Side-chain preferences of a nanobody directed at a bacterial DsrE/DsrF-like protein

A helical proline, flanked by leucine, isoleucine and valine side chains and a nearby lysine, marks the modelled nanobody site on the target, a bacterial DsrE/DsrF-like family protein. None of the binders described here has been made or assayed, and all structures and binding effects are computed.

Target sequence: MIKNKEGKMRKISVLLSFCILFVSACGYDSGNSKNLLIVVTTDDPVTQLMSMVLADRSIKKGATVDMLLCGSAGSLAVKDSAEVFLKPQNTSPQMMLKNLIQQNVNVELCPLYLSNSEKSISNLIDGVSVAKPCRIADKLLNEKTKILSY

Starting nanobody: QVQLQESGGGLVQAGGSLRLSCAASGGTKNLLGLAWFRQAPGKAREFAAGINVVYDKIDYEDSVKGRFTISRDNAKNTMYLQMNSLKPEDTAVYYCAASTVVEPGVRLPLEKYDYWGKGTQVTVSS

Structure prediction before any mutation:
Amino acid sequence: MIKNKEGKMRKISVLLSFCILFVSACGYDSGNSKNLLIVVTTDDPVTQLMSMVLADRSIKKGATVDMLLCGSAGSLAVKDSAEVFLKPQNTSPQMMLKNLIQQNVNVELCPLYLSNSEKSISNLIDGVSVAKPCRIADKLLNEKTKILSY
Amino acid sequence: QVQLQESGGGLVQAGGSLRLSCAASGGTKNLLGLAWFRQAPGKAREFAAGINVVYDKIDYEDSVKGRFTISRDNAKNTMYLQMNSLKPEDTAVYYCAASTVVEPGVRLPLEKYDYWGKGTQVTVSS
């Protein structure tokens, strides 16, 4: 019979990939701002959406969230990109991204995406800015910033 | 609806100094190239100094290098041109310009600058 004990119960709950609930249990500390940088590089819609869900949940726990879109994930920032609608809420990664922008997530696009495409700033969804490598490096080197890469 | 406003021009004796300011307003977050151009009487508008905001690169026209210093204050959305050791041949209308283009270089063709100020006159007397 499996019981909740400190530290040892992870074997069963973790083994079944219960991604939905693991993150939500950690953070009742609403009193402190924390800095999270989420770097999204994948073109996989499910993985992209999970990065958006984690951003949303982190905001609700009092984090300041920055999101950097690089490589094939850069298309998330482009108007009229093909969208994939995913369960359970029938939402796309780009729909969730727009929602995060409304929640004041700082969303930046890697400049190399624009330099190596026929896209320009006029092709970007509202609220996305072009990342500056020096400022991203400052965030990466900041000891108070947690980094999550997809 | 980006707007650029220059200030700080005027009359100065040769050897003197002036500091030009370019205040930007109206959606400045994606201004990625900044520059000062100048136009002497009867001459074409020419690059004087610029900043690539994305890559933090600065460049100067050869004739002003060592005498002019470009800088910016991000909190104020203002670009500056410190002009020292001024010469009569620096007499011109000085324009600030901004681009939304991602480029590896600093100096862009004139048509790549989407926004221009109205200019400020700098006159250097002998």

Numbering is sequential along each chain and follows no antibody scheme. At the start, binder residues V54 and Y55 in CDR2 and V102 in CDR3 gather around the proline, target P111, while CDR1 meets target I121 and V130. Each design is built on and compared with the template, the best binder so far, which is initially the starting nanobody. All mutations are in the binder.

The first design combines V54I, T100Y and P104M. V54 rests on target P111, while in CDR3 T100 grazes target I121 and P104 has no stable partner. For this variant, the predicted affinity declines sharply. No reliable binding geometry emerges, and the loss cannot be assigned to one mutation.

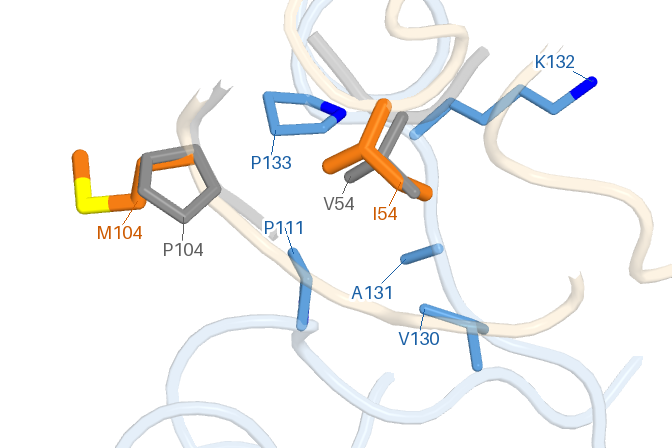
V54I and P104M with target P111, V130 and K132, showing old side chains in gray, new ones in orange and target residues in blue. These views use one predicted model apiece and draw its polar contacts as dashes; the discussion ignores those that don't recur across predictions.

The next design carries N30Q, L32Y, Y55F and T100Q. In CDR1, N30 lies against target I121 and hydrogen-bonds to the target V130 backbone, and L32 touches both. Y55 covers target P111 and P133, and T100 skims target I121. Under these mutations, the computed affinity moves far downward. The complex is poorly defined, possibly because the enlarged CDR1 side chains crowd the site.

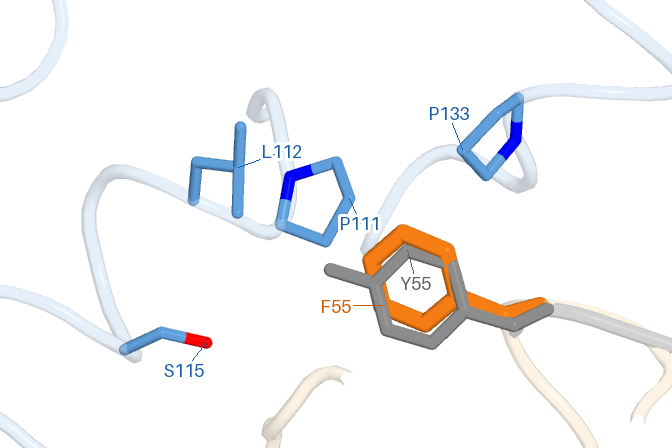
Y55F beside target P111, L112, S115 and P133.

T100R alone replaces the threonine at the edge of target I121. With this mutation, affinity is expected to decrease. The binder cannot be placed with confidence; a long cationic side chain may be a poor neighbor for the isoleucine.

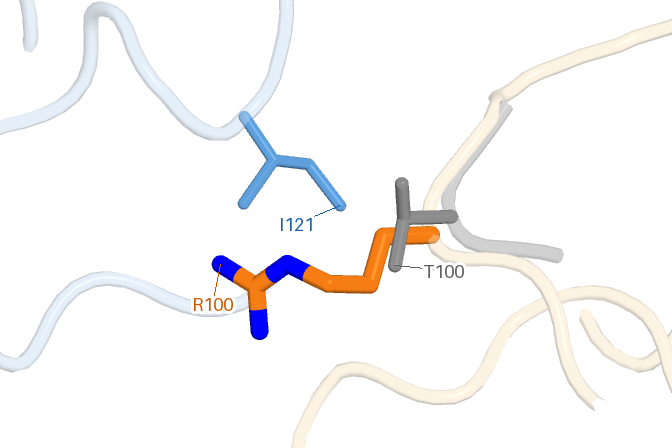
T100R beside target I121.

K29D reverses the charge of a CDR1 residue that brushes target N106 and K132. For binding to the target, it is predicted to be detrimental. No dependable pose results, and the contacts do not explain why, since an acid near a lysine would ordinarily be welcome.

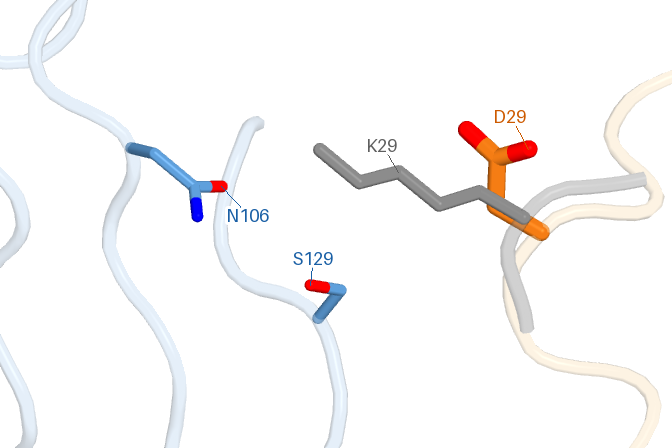
K29D with target N106 and S129.

L32G, V54I and V101L come together. L32 lies on target I121 and V130, V54 meets target P111, and V101 has no lasting contact. For this variant, the predicted affinity improves, and it becomes the template. I54 now spans target P111 and V130, while G32 only grazes target I121 and L101 skims target S120. Elsewhere, target K132 gains a hydrogen bond from the binder's V53 backbone and a salt bridge with binder D56, and binder T100 hydrogen-bonds to target S120. Removing the leucine plausibly lets the larger I54 take over the nonpolar surface of target V130, although no mutation is isolated.

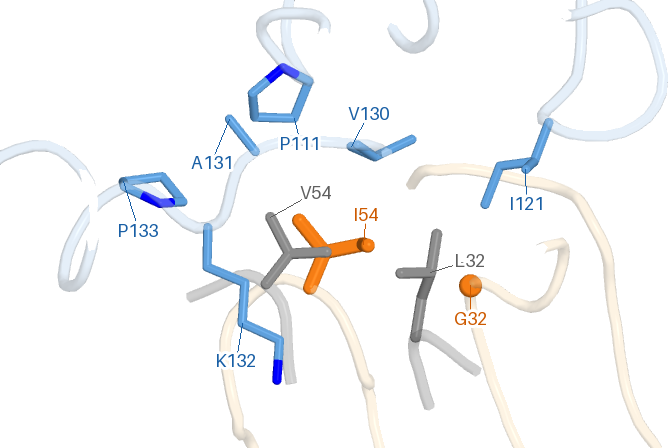
V54I and L32G with target P111, I121, V130 and K132.

The following design introduces I54L, Y55T, D56N and E103A. I54 and Y55 cover the patch formed by target P111, V130 and P133, D56 pairs with target K132, and E103 just reaches target S115. Under these mutations, the modelled affinity falls steeply. The binding mode is uncertain, perhaps because the aromatic ring and the bridging charge are removed together.

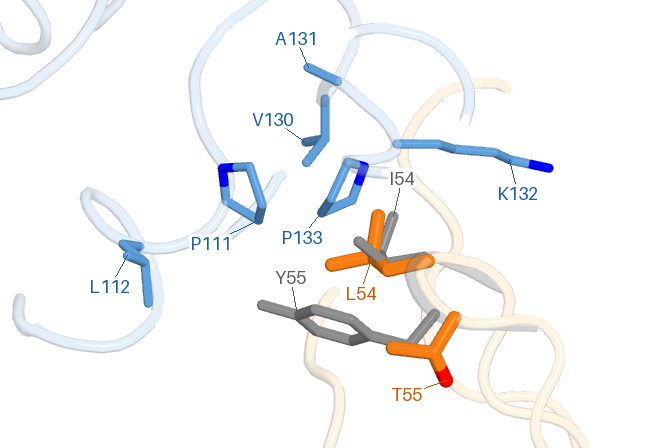
I54L and Y55T laid onto the template's pose, with target P111, V130, K132 and P133.

K29V, N30I, V53D and D56W alter both CDR1 and CDR2. K29 has no steady partner in this template, N30 leans on target I121, and V53 and D56 engage target K132. With these changes, affinity is expected to decrease greatly. No convincing complex is obtained. Tryptophan cannot keep the salt bridge, and an acid at position 53 apparently does not compensate.

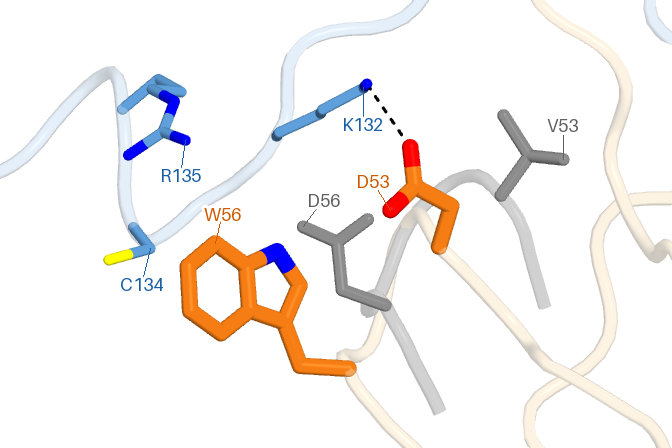
D56W and V53D with target K132, C134 and R135.

Another design joins N30D, Y55W and E103S. N30 sits against target I121, Y55 against target P111 and P133, and E103 at the fringe of target S115. For binding, this set is predicted to be strongly detrimental. The new contacts are unresolved; the indole may fit the prolines poorly, or the acid may be costly beside target I121.

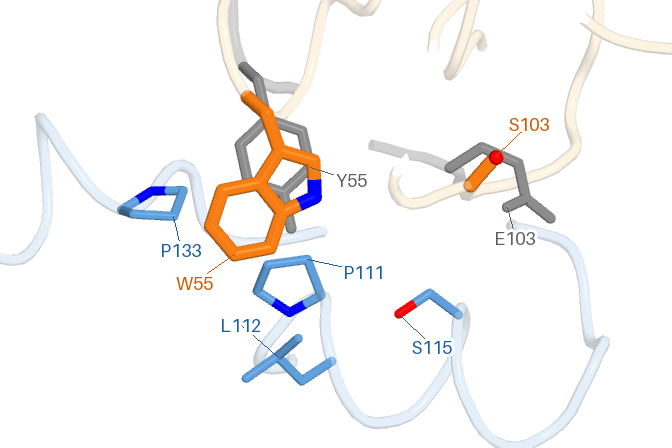
Y55W and E103S with target P111, L112, S115 and P133.

N30Y, G32M and I54F each add bulk. N30 contacts target I121, G32 scarcely reaches it, and I54 lies across target P111 and V130. For this variant, the computed affinity declines markedly. The binder finds no well-defined position, suggesting that this shared surface may not accommodate all the larger side chains at once.

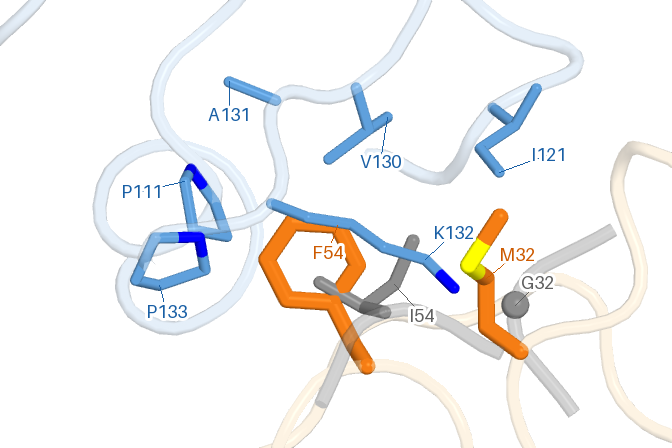
I54F and G32M with target P111, I121 and V130.

The next mutations are K29N, L31I and Y55L. K29 lacks a stable contact, L31 brushes target I121, and Y55 covers target P111 and P133. Under this combination, the predicted affinity moves far downward. N29 and I31 only graze target I121, and L55 keeps target P133 but loses P111. A likely contributor is that leucine cannot span the prolines as the flat tyrosine ring does.

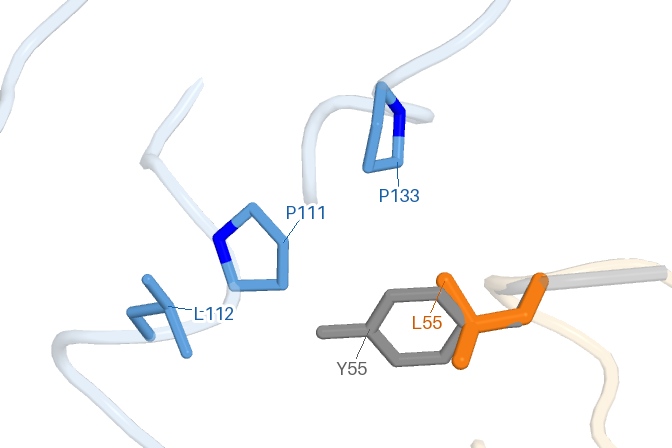
Y55L with target P111, L112 and P133.

N30Q, I54Y, Y55F and T100D follow. N30 touches target I121, and I54 and Y55 flank target P111. T100 hydrogen-bonds to target S120, pairs backbone to backbone with target I121 and rests on target S122. With these mutations, affinity is expected to decrease. Q30 lies on target I121 and S129 and hydrogen-bonds to the target backbone at V128 and V130. Y54 shifts to target I121 and V130, F55 to target P111 and L112, and D100 keeps the backbone pairing while hydrogen-bonding to target S122. However, binder V53 and D56 release target K132, and binder V102 leaves target V130. These losses may outweigh the new hydrogen bonds.

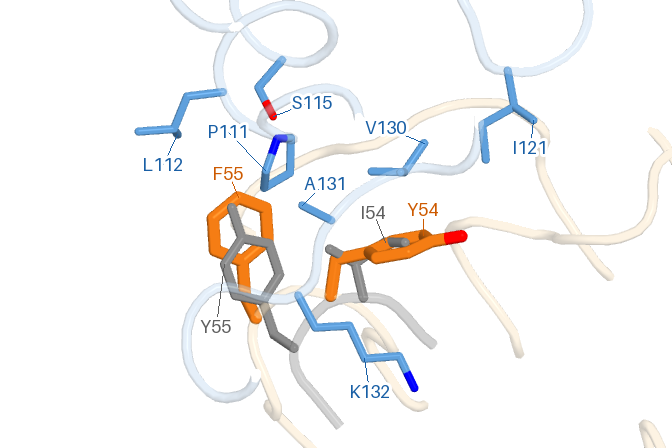
I54Y and Y55F with target P111, L112, I121 and V130.

T28I, K29D, D56E and T100Y are then combined. T28 and K29 have no steady partners, D56 pairs with target K132, and T100 runs along target S120 to S122. For binding, the combination is predicted to be beneficial, and it becomes the template. D29 takes over the salt bridge to target K132, while the longer E56 lies against that lysine and pairs with target R135. Y100 retains the backbone hydrogen bond and rests on target I121 and S122, and I28 remains free. Binder N30 leaves target I121, and binder V53 loses its hydrogen bond. Engaging both basic residues may explain the gain, as may the tyrosine's broader surface. K29D and T100Y each appeared in a less favored design earlier, so their value seems to depend on their neighbors.

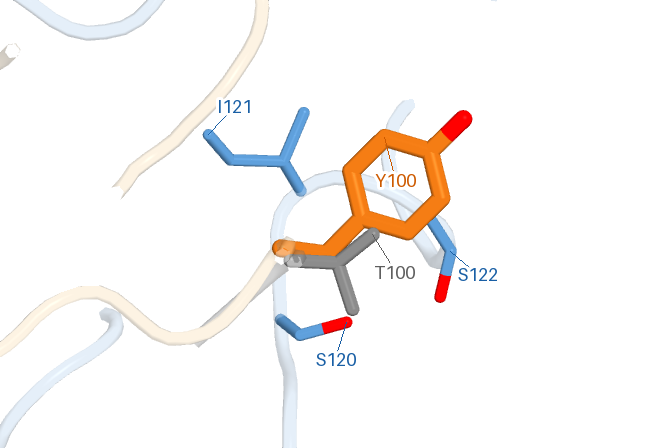
T100Y with target S120, I121 and S122.

Y55R alone replaces the ring lying over target P111 and P133. For this variant, the modelled affinity declines sharply. No trustworthy pose remains. Proline rings stack well against aromatic faces, and arginine probably forfeits that fit while bringing positive charge toward target K132 and R135.

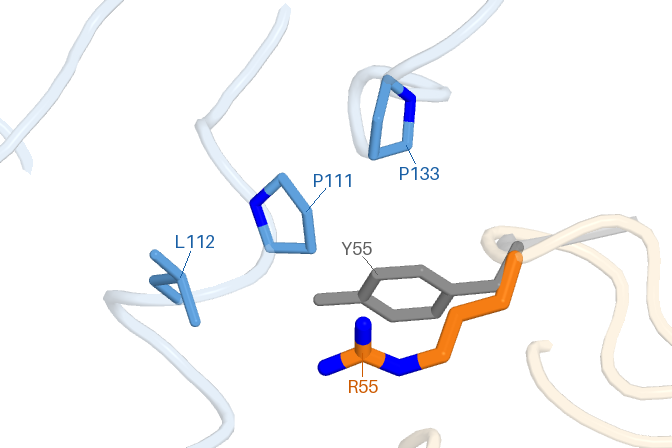
Y55R laid onto the template's pose, with target P111, L112 and P133.

I58T changes a CDR2 residue with no persistent target contact. Under this mutation, the predicted affinity hardly moves, and the template keeps I58. T58 also stays off the target, consistent with a tolerant position.

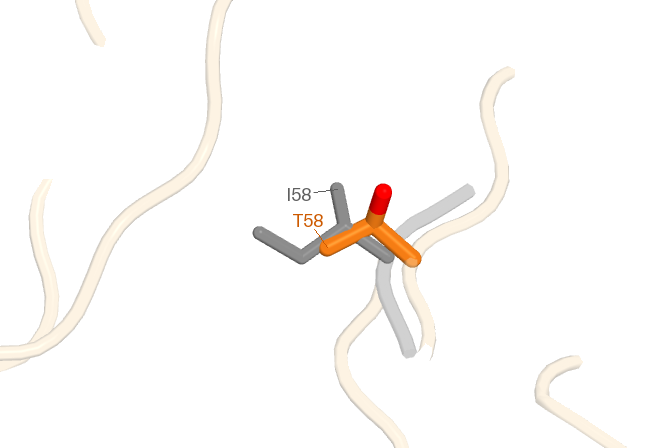
I58T, with no target residue near enough to draw.

L34I changes the branching of a CDR1 side chain that likewise lacks a stable partner on the target. With L34I, affinity is expected to increase, and the mutation enters the template. I34 makes no steady contact either, so the contacts do not explain the gain; an effect on loop shape is one possibility.

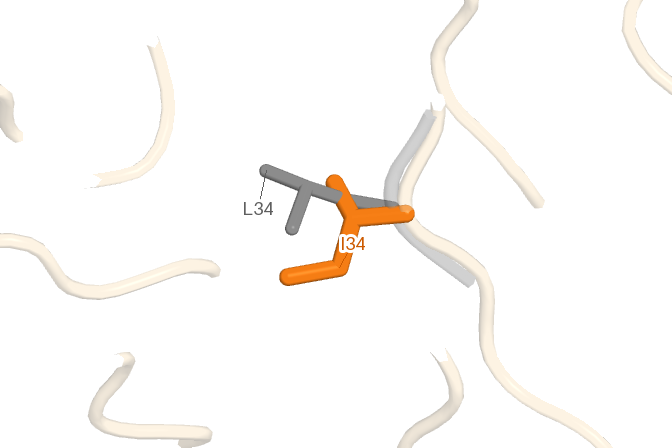
L34I, with no target residue near enough to draw.

D29M replaces the acid paired with target K132. For binding, it is predicted to be detrimental. M29 has no stable contact, although binder N30 returns to target I121. As the only mutation in this design, it supports the inference that the salt bridge is useful in this template.

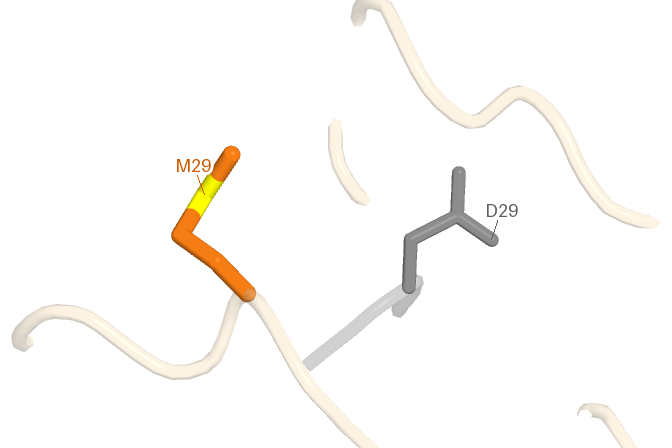
D29M with the template laid onto the new pose, and no target residue near enough to draw.

The best design overall carries T28I, K29D, L32G, L34I, V54I, D56E, T100Y and V101L. It is predicted to bind far better than the starting nanobody, and its interface is modelled with confidence.

Final nanobody: QVQLQESGGGLVQAGGSLRLSCAASGGIDNLGGIAWFRQAPGKAREFAAGINVIYEKIDYEDSVKGRFTISRDNAKNTMYLQMNSLKPEDTAVYYCAASYLVEPGVRLPLEKYDYWGKGTQVTVSS

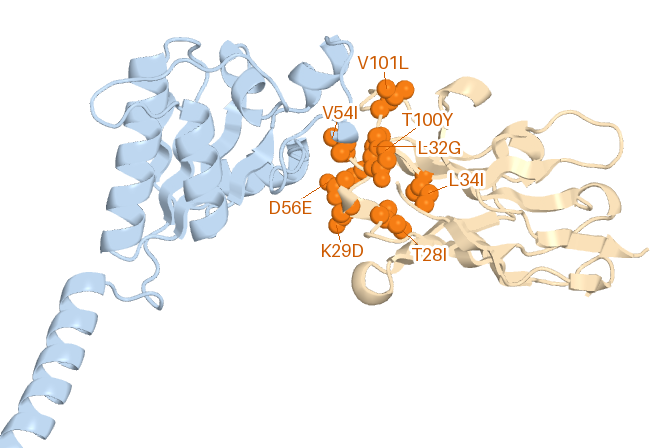
The final complex, with the target in pale blue, the binder in pale orange and side chains that differ from the start as orange spheres.

The predictions favor a closely fitted nonpolar center on this target. In the binder, this means isoleucine at 54 across target P111 and V130, tyrosine at 55 over target P111 and P133, and valine at 102 against target P111, L114 and I121, with its backbone hydrogen-bonded to target S115. Tyrosine at 100 extends the surface along target I121 and S122. Beside this center, the models favor aspartate at 29 for target K132 and glutamate at 56 for target R135, though the aspartate is unfavorable in the starting loops. Glycine at 32 accompanies this arrangement, and isoleucine at 34 appears to help indirectly. The predictions argue against replacing binder Y55, removing the paired acids, placing arginine at 100, or enlarging several of positions 30, 32 and 54 together, with the caution that much of this evidence comes from combined mutations.